Reading a minibinder interface on a STAS/SEC14 domain

The surface this binder covers is a patchwork of loops and short helical stretches on a STAS/SEC14 domain-containing protein from Planctomycetia. Exposed tryptophans lie between a glycine- and serine-containing turn on one side and a threonine-bearing helix on the other. The 91-residue minibinder lays its first two helices across them. All structures and binding outcomes here are computed predictions, with no affinity measurement behind them.

Target sequence: MRSSQPVKKHIQLHTFVAANAKHMIAKEFKPSKIEFAAIVYELGEVGDEFEVVAIKFMGEYGYGSAGNGDAAYMIAIRDYIVTCVLPSALIFDLRELEYEWGSAIWDMFRCDEPFATIVSERCNGFLTCGVAKPMFDDVDAALDYLRPRAIQYRTSLSE

Starting binder: MSSGSFFDEDDDFSESKEQAVYYVFMYLDEAQKEGSIKDSDARHIVKGLHDAVRNGDKDQLIKAIKKFKKLVKSPLIKDKLEILLKQLKAQ

This is the structural model for those sequences.
């Protein structure tokens, strides 16, 4: 049984420190080429409005684990938008996302808000996967599904 | 206000089959990430998994999982896949 303590690597500690004392590497941080756009729908009656945010993702999701950076990015975008908008429901518009498989993105569908997805043949891997349900063809269908659920969610937060 | 039992219908694509598909894809990502499966093999397995789910065909699903188990180099992932196969065959 091996301890999780540091093990001597390919370099000695003293040599490593001395060799790297003046070493600097600058690398661009670009975890994903996927782009996003968001639309805020204000719904409900005057004086009792609530918001549903549709977040569209566009581009190519890497195959399997090659998409892990894409997943991390998309989840971070979801969290950023949720923080900014405080919506009562989410729509993930995936119609322009090229996706075949990869499990890291499945965590995006683990959110407190009720959600719906909009899918197409481009993201056909979601069509055979249950974590992205419920799935719709267009925004109006997703909004119809979400409206009563967004209201219920708002009510639960007031408790 | 219907309270239908959607889990008790004639739907052969049950929650347990969806759960198995979920874990198979998770194990495939793990195998790819650690380099215990070739990318070309992973793509082939993915196509078989999608076909099996699209057709609602349990035997196709089992066949795809068996192929994955044969191709992956990780004994741990092989063991996890064997557990899934036993659970699916017991249904």
């Amino acid at each position: 049984m091996r301890s999780s303590q540091p093990v001597k690597k390919h370099i000695q500690l003293h040599t490593f420190v001395a060799a790297n004392a003046k070493h600097m590497i600058a690398k661009e941080f670009k975890p994903s080429k996927i782009e996003f756009a968001a639309i805020v729908y204000e719904l409900g009656e005057v004086g009792d409005e609530f918001e549903v945010v549709a977040i569209k993702f566009m581009g190519e999701y890497g195959y399997g684990s090659a998409g892990n950076g894409d997943a991390a990015y998309m989840i971070a975008i979801r969290d950023y938008i949720v923080t900014c908008v405080l919506p009562s429901a989410l729509i993930f518009d995936l119609r322009e996302l090229e996706y075949e498989w990869g499990s890291a993105i499945w965590d995006m569908f683990r959110c407190d808000e009720p959600f719906a997805t909009i899918v197409s043949e481009r993201c056909n891997g979601f069509l055979t996967c249950g974590v992205a349900k419920p799935m719709f063809d267009d925004v109006d269908a997703a909004l119809d599904y979400l409206r009563p659920r967004a209201i219920q969610y708002r009510t639960s937060l007031s408790e | 206000m219907s309270s239908g039992s959607f889990f008790d219908e004639d739907d052969d694509f049950s929650e347990s089959k969806e759960q198995a598909v979920y874990y198979v894809f998770m194990y495939l990502d793990e195998a790819q990430k650690e380099g215990s499966i070739k990318d070309s093999d992973a793509r082939h397995i993915v196509k078989g998994l999608h076909d099996a789910v699209r057709n609602g065909d349990k035997d196709q699903l089992i066949k795809a999982i068996k192929k994955f188990k044969k191709l992956v180099k990780s004994p741990l992932i092989k063991d996890k896949l064997e557990i899934l196969l036993k659970q699916l065959k017991a249904q």

At the outset, binder helix 1 sets Y22, F25 and L28 against the target's W101 and W106, while its D29 and Q32 hydrogen bond to target S103 and S65, respectively. From helix 2, A42 and V46 touch target W101, R43 meets Y63, and H50 and V53 reach T128. Swaps always refer to the binder. Each mutant is built on and compared with the current lead, initially this starting design.

1. Mutant Y22F/L28W gives a large loss in predicted affinity. No reliable complex emerges from the modelling. In the lead, binder Y22 lies against target W106 and V131 and hydrogen bonds to R110, a bond phenylalanine cannot make. Tryptophan may also be too bulky where binder L28 meets target W101. Either swap could be responsible.

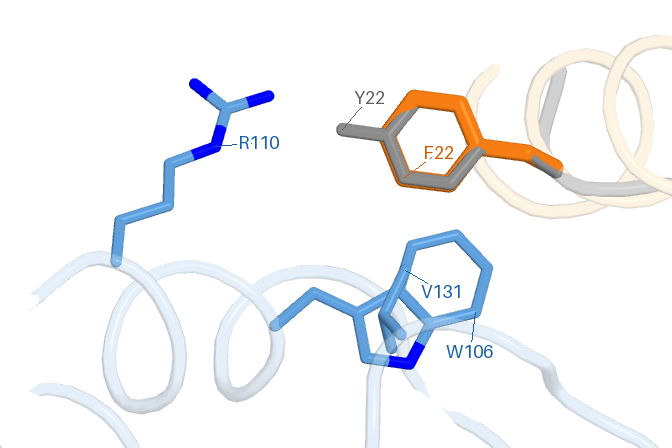
Y22F laid onto the earlier pose near target W106, R110 and V131, with the old side chain gray, the new one orange and target residues blue. Dashes in these pictures mark polar contacts in a single prediction; a bond that most other predictions lack is treated as absent in the text.

2. Y22F/D29E/A42E likely disfavors complex formation. The binder shifts, and its F22, lacking the bond to target R110, only grazes G130 and V131. The longer E29 touches target S103 without aspartate's hydrogen bonds. Binder E42 gains a bond to target W101, but Q32 loses bonds to Y63 and S65, so the polar network appears weaker overall.

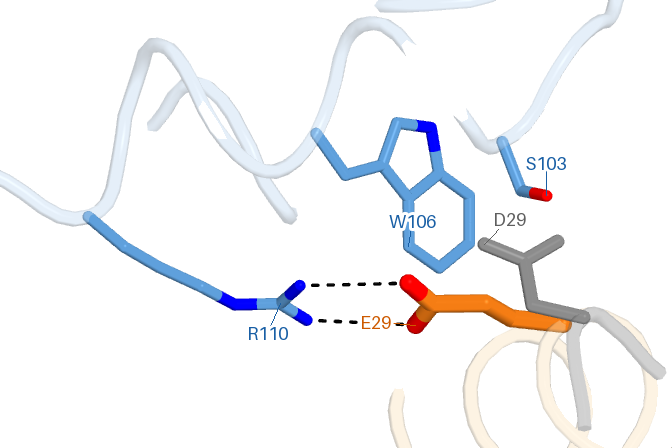
D29E near target S103, W106 and R110, with the old binder laid onto the new pose.

3. G4E/F25L/K86D is predicted to be neutral for binding. Despite a shift in pose, leucine at binder position 25 still contacts target W101 and W106, suggesting that an aromatic ring is dispensable here. Positions 4 and 86 make no lasting target contact. The lead is unchanged.

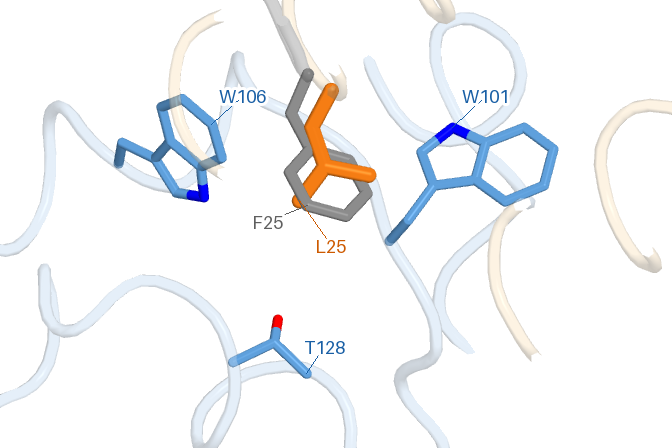
F25L with target W101, W106 and T128.

4. Mutant L28I/Q32H/H50A shows a loss in predicted affinity. Binder I28 still meets target W101, and H32 keeps the bonds to S65 but misses the Y63 backbone. Alanine at 50 gives up histidine's hydrogen bonds to target T128 and the E100 backbone. The missing polar links plausibly explain the decline.

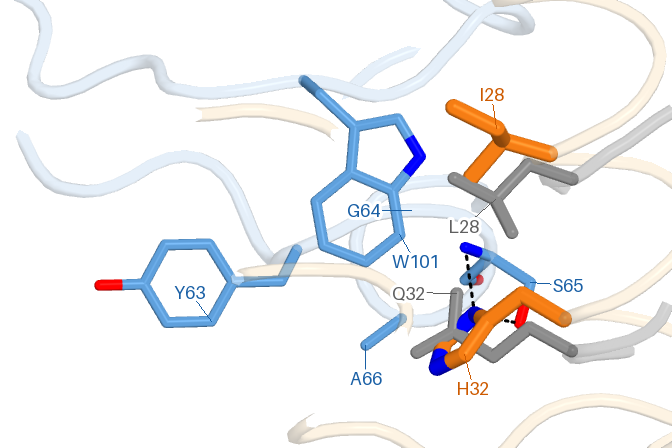
Q32H and L28I near target Y63, G64, S65 and W101.

5. L28V/Q32V/V46L likely disfavors complex formation strongly. The binder cannot be placed with confidence. All three original side chains touch target W101, so these swaps reshape its surroundings together. Valine at 32 also lacks the amide that bonds to target Y63 and S65.

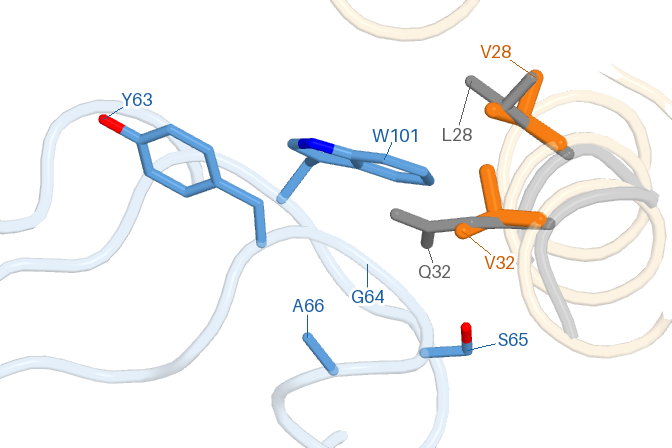
Q32V and L28V laid onto the earlier pose near target Y63, S65 and W101.

6. D29T/R43Y/V53S is predicted to be highly unfavorable for binding. With no dependable pose, we can reason only from the lead. Threonine may not reproduce binder D29's bonds to target S103, tyrosine changes the partner of target Y63, and serine offers T128 less nonpolar surface than valine.

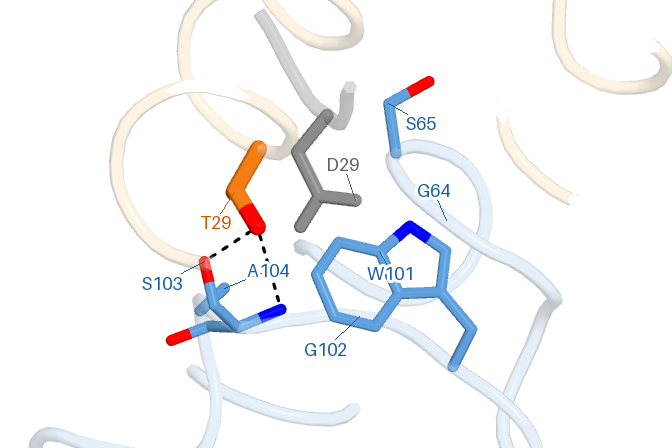
D29T near target G64, W101, G102 and S103.

7. Mutant F25L/K33A/E34K brings a gain in predicted affinity. The pose shifts, bringing binder E18 against target C129 and binder V21 against T128. L25 rests on target W106, A33 loses the backbone bond to S65, and K34 has no stable contact. The new seating may help, but F25L also appears in the neutral mutant 3, so it cannot simply take the credit. This becomes the current lead.

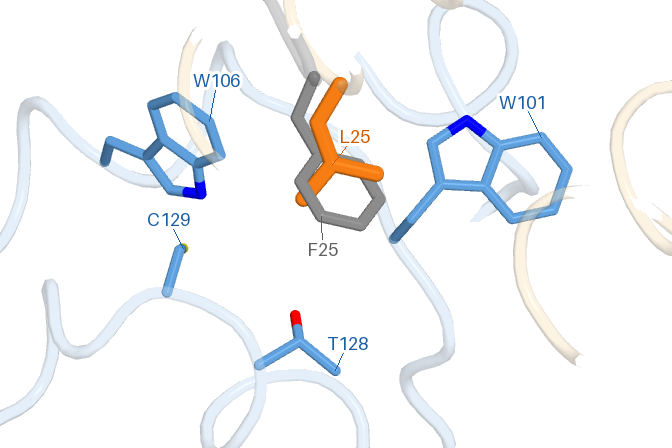
F25L with target W101, W106, T128 and C129.

8. L25V/D29M/V53I likely disfavors complex formation. All three new side chains find packing partners, with binder V25 and M29 touching both target tryptophans and I53 reaching L127. Methionine, however, forfeits the hydrogen bonds to target S103, and binder Q32 loses the Y63 backbone as the pose moves. Extra nonpolar contact apparently fails to compensate.

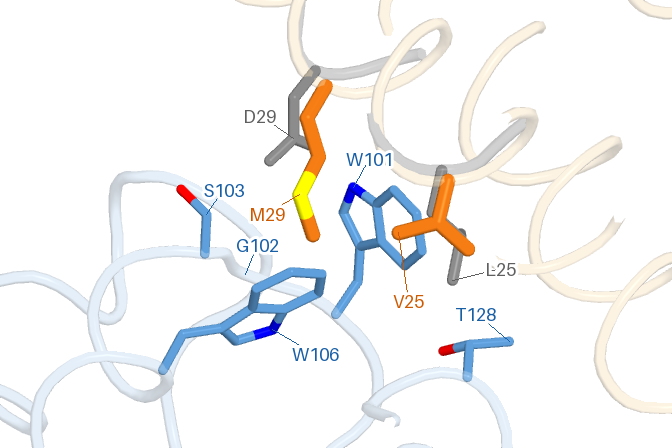
D29M and L25V near target W101, S103 and W106, with the old binder laid onto the new pose.

9. E9H/Q32E is predicted to be unfavorable for binding. Binder position 9 stays clear of the target. E32 retains the bonds to target S65 but loses the Y63 backbone, perhaps because a carboxylate cannot donate a hydrogen bond as glutamine does. Binder D29 also loses its bond to the S103 backbone.

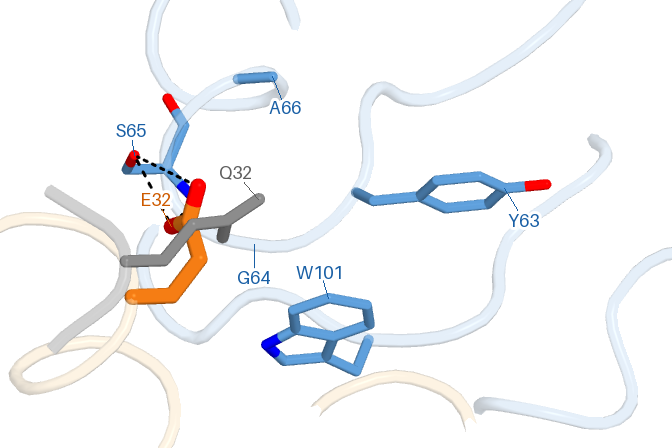
Q32E near target Y63, G64, S65 and W101.

10. Mutant M26Y/D29H yields a gain in predicted affinity. Binder Y26 takes over methionine's contact with target W106, offering it an aromatic partner. H29 keeps a bond to the target S103 backbone and adds one to N68, which may offset the bonds that binder Q32 and R43 lose to Y63. Histidine seems to span this polar patch well, though neither swap is tested alone. Both enter the current lead.

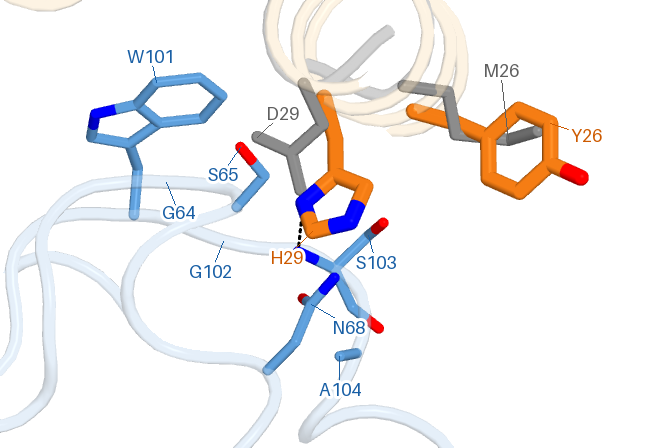
D29H and M26Y near target S65, N68, W101 and S103.

11. L25E/H29I/V53A likely disfavors complex formation severely. No credible pose is found. Glutamate would put a charge against target W101 and W106, isoleucine cannot make histidine's bonds to N68 and S103, and alanine shrinks the contact with T128. Any of these could contribute.

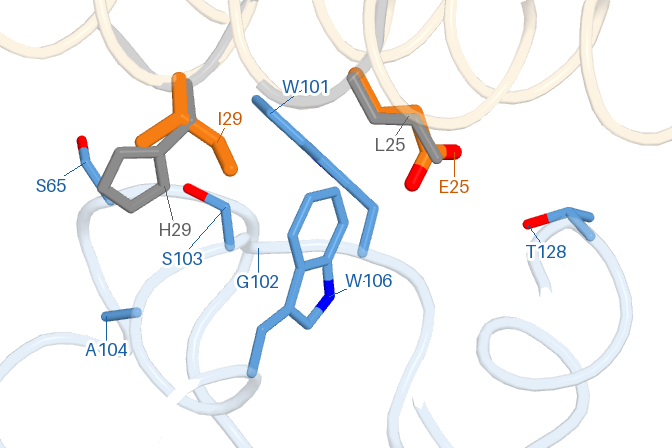
H29I and L25E laid onto the earlier pose near target W101, S103 and W106.

12. E18I/Y26R/L28I is predicted to be very unfavorable for binding. The modelled complex is too uncertain to read. In the lead, binder E18 forms a salt bridge with target K133 and bonds to the G130 backbone, and isoleucine can do neither. The other swaps disturb the partners of target W106 and W101.

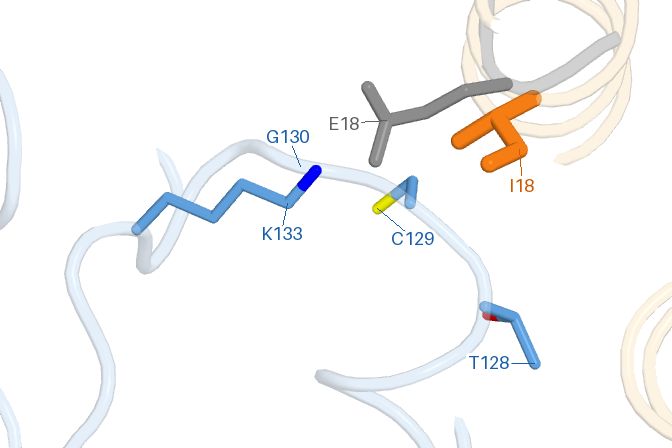
E18I laid onto the earlier pose near target C129, G130 and K133.

13. Mutant E18A/Q32L shows a large loss in predicted affinity. Again there is no trustworthy pose. The swaps remove polar groups at opposite ends of the binder's helix 1 footprint, one paired with target K133 and the other with S65. Their separate costs remain unknown.

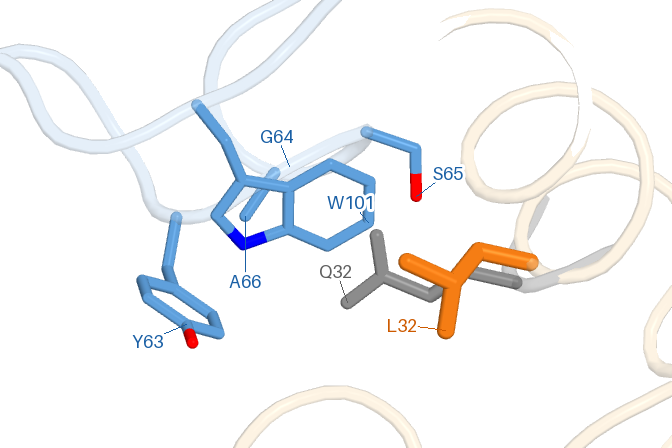
Q32L laid onto the earlier pose near target Y63, S65 and W101.

14. A42V/V46M likely disfavors complex formation strongly. The modelling settles on no convincing arrangement. Both binder positions face target W101, with V46 also touching E100, so enlarging them together may crowd the tryptophan. Notice that mutant 5 also lengthens the side chain at 46.

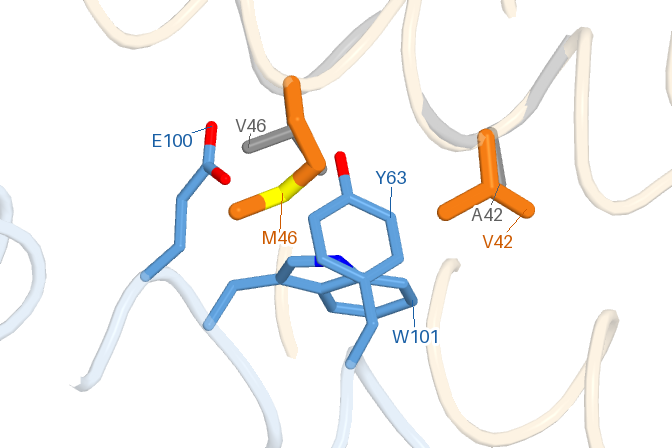
V46M and A42V laid onto the earlier pose near target Y63, E100 and W101.

15. M1S/Q87E is predicted to be neutral for binding. Neither binder position engages the target, before or after. Binder Q32 regains its bond to the target Y63 backbone, yet the outcome hardly moves, so that bond alone seems not to decide matters. The current lead stays.

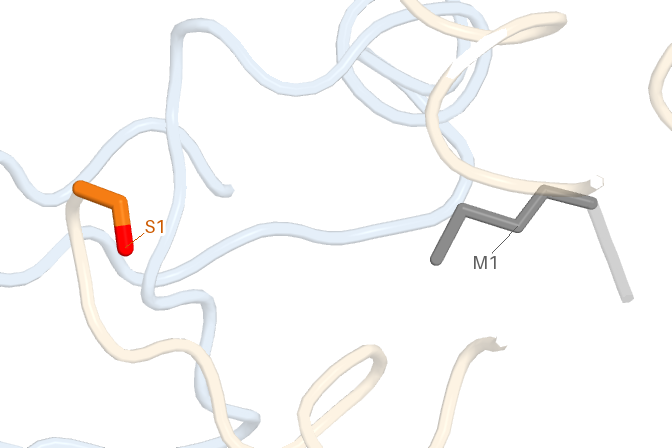
M1S, with the old binder laid onto the new pose and no target residue near enough to draw.

16. Mutant V21N/A42I/K80N delivers a large gain in predicted affinity. Where valine merely rests against target T128 and C129, binder N21 hydrogen bonds to both the side chain and backbone of T128. I42 offers target W101 more nonpolar surface than alanine, and N80 lies off the interface. Binder H29 adds a bond to S103, and Q32 bonds to the Y63 backbone. The swaps at 21 and 42 are the likeliest contributors, though neither is isolated. Since isoleucine fits at 42, suspicion in mutant 14 moves toward V46M. All three swaps join the current lead.

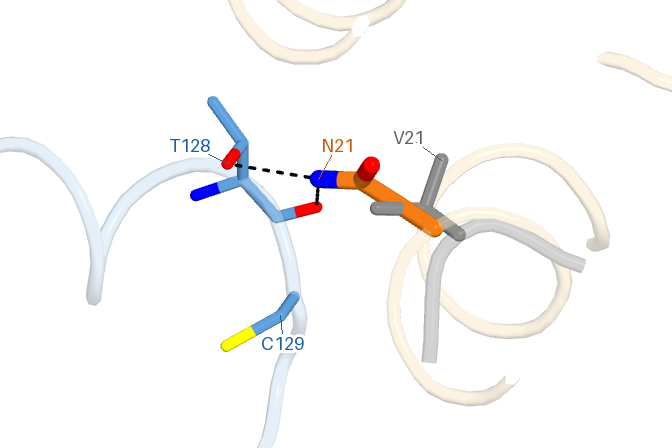
V21N with target T128 and C129.

17. S16Q/R54L likely leaves complex formation unaffected. Binder position 16 has no persistent target contact. Arginine at 54 only brushes target N124 and T128, whereas leucine settles against T128, but this peripheral packing brings no evident benefit. Neither swap is kept.

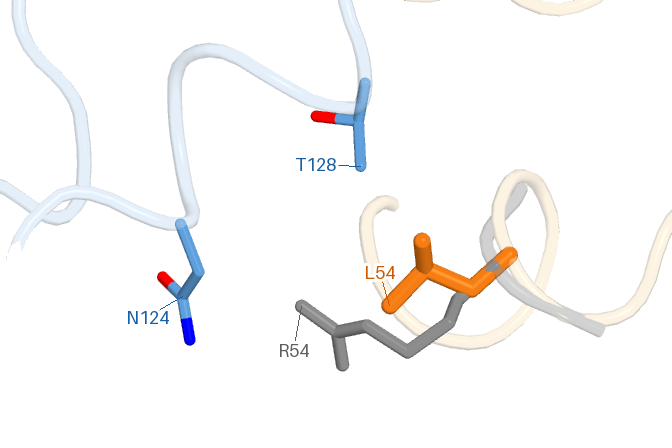
R54L near target N124 and T128.

The best design overall is mutant 16, which carries V21N/F25L/M26Y/D29H/K33A/E34K/A42I/K80N. It is predicted to bind far better than the start, with a confidently modelled interface.

Final binder: MSSGSFFDEDDDFSESKEQANYYVLYYLHEAQAKGSIKDSDIRHIVKGLHDAVRNGDKDQLIKAIKKFKKLVKSPLIKDNLEILLKQLKAQ

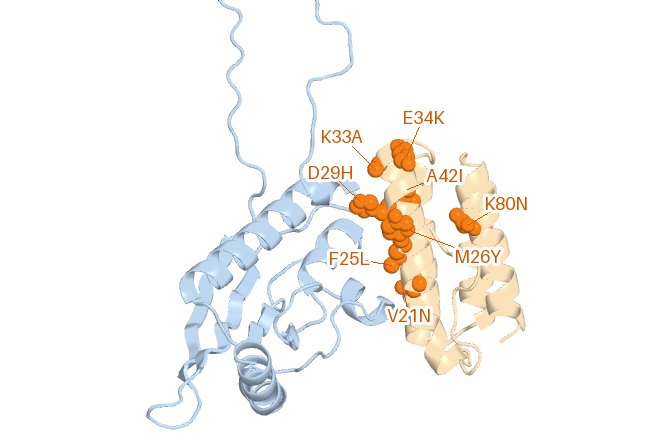
The whole final complex, with the target pale blue, the binder pale orange and side chains that differ from the start as orange spheres.

For this target, the predictions favor a nonpolar center held between polar anchors. Binder L25, L28, I42 and V46 surround target W101, while Y22, L25 and Y26 cover W106. Leucine suffices at 25 and isoleucine fits at 42, but mutants that alter L28 or lengthen V46 all fare worse.

Around that center, the favored side chains hydrogen bond or pair charges. Binder H29 meets target N68 and S103, and the Q32 amide meets Y63 and S65. N21 and H50 bond to target T128, with V53 packed alongside. The Y22 hydroxyl reaches target R110, and the E18 carboxylate pairs with K133.

The predictions argue against nonpolar replacements at binder positions 18, 29, 32 and 50, removal of the hydroxyl at 22, and a charge between the tryptophans at 25. Because the swaps come in groups, each of these position-by-position preferences remains an inference.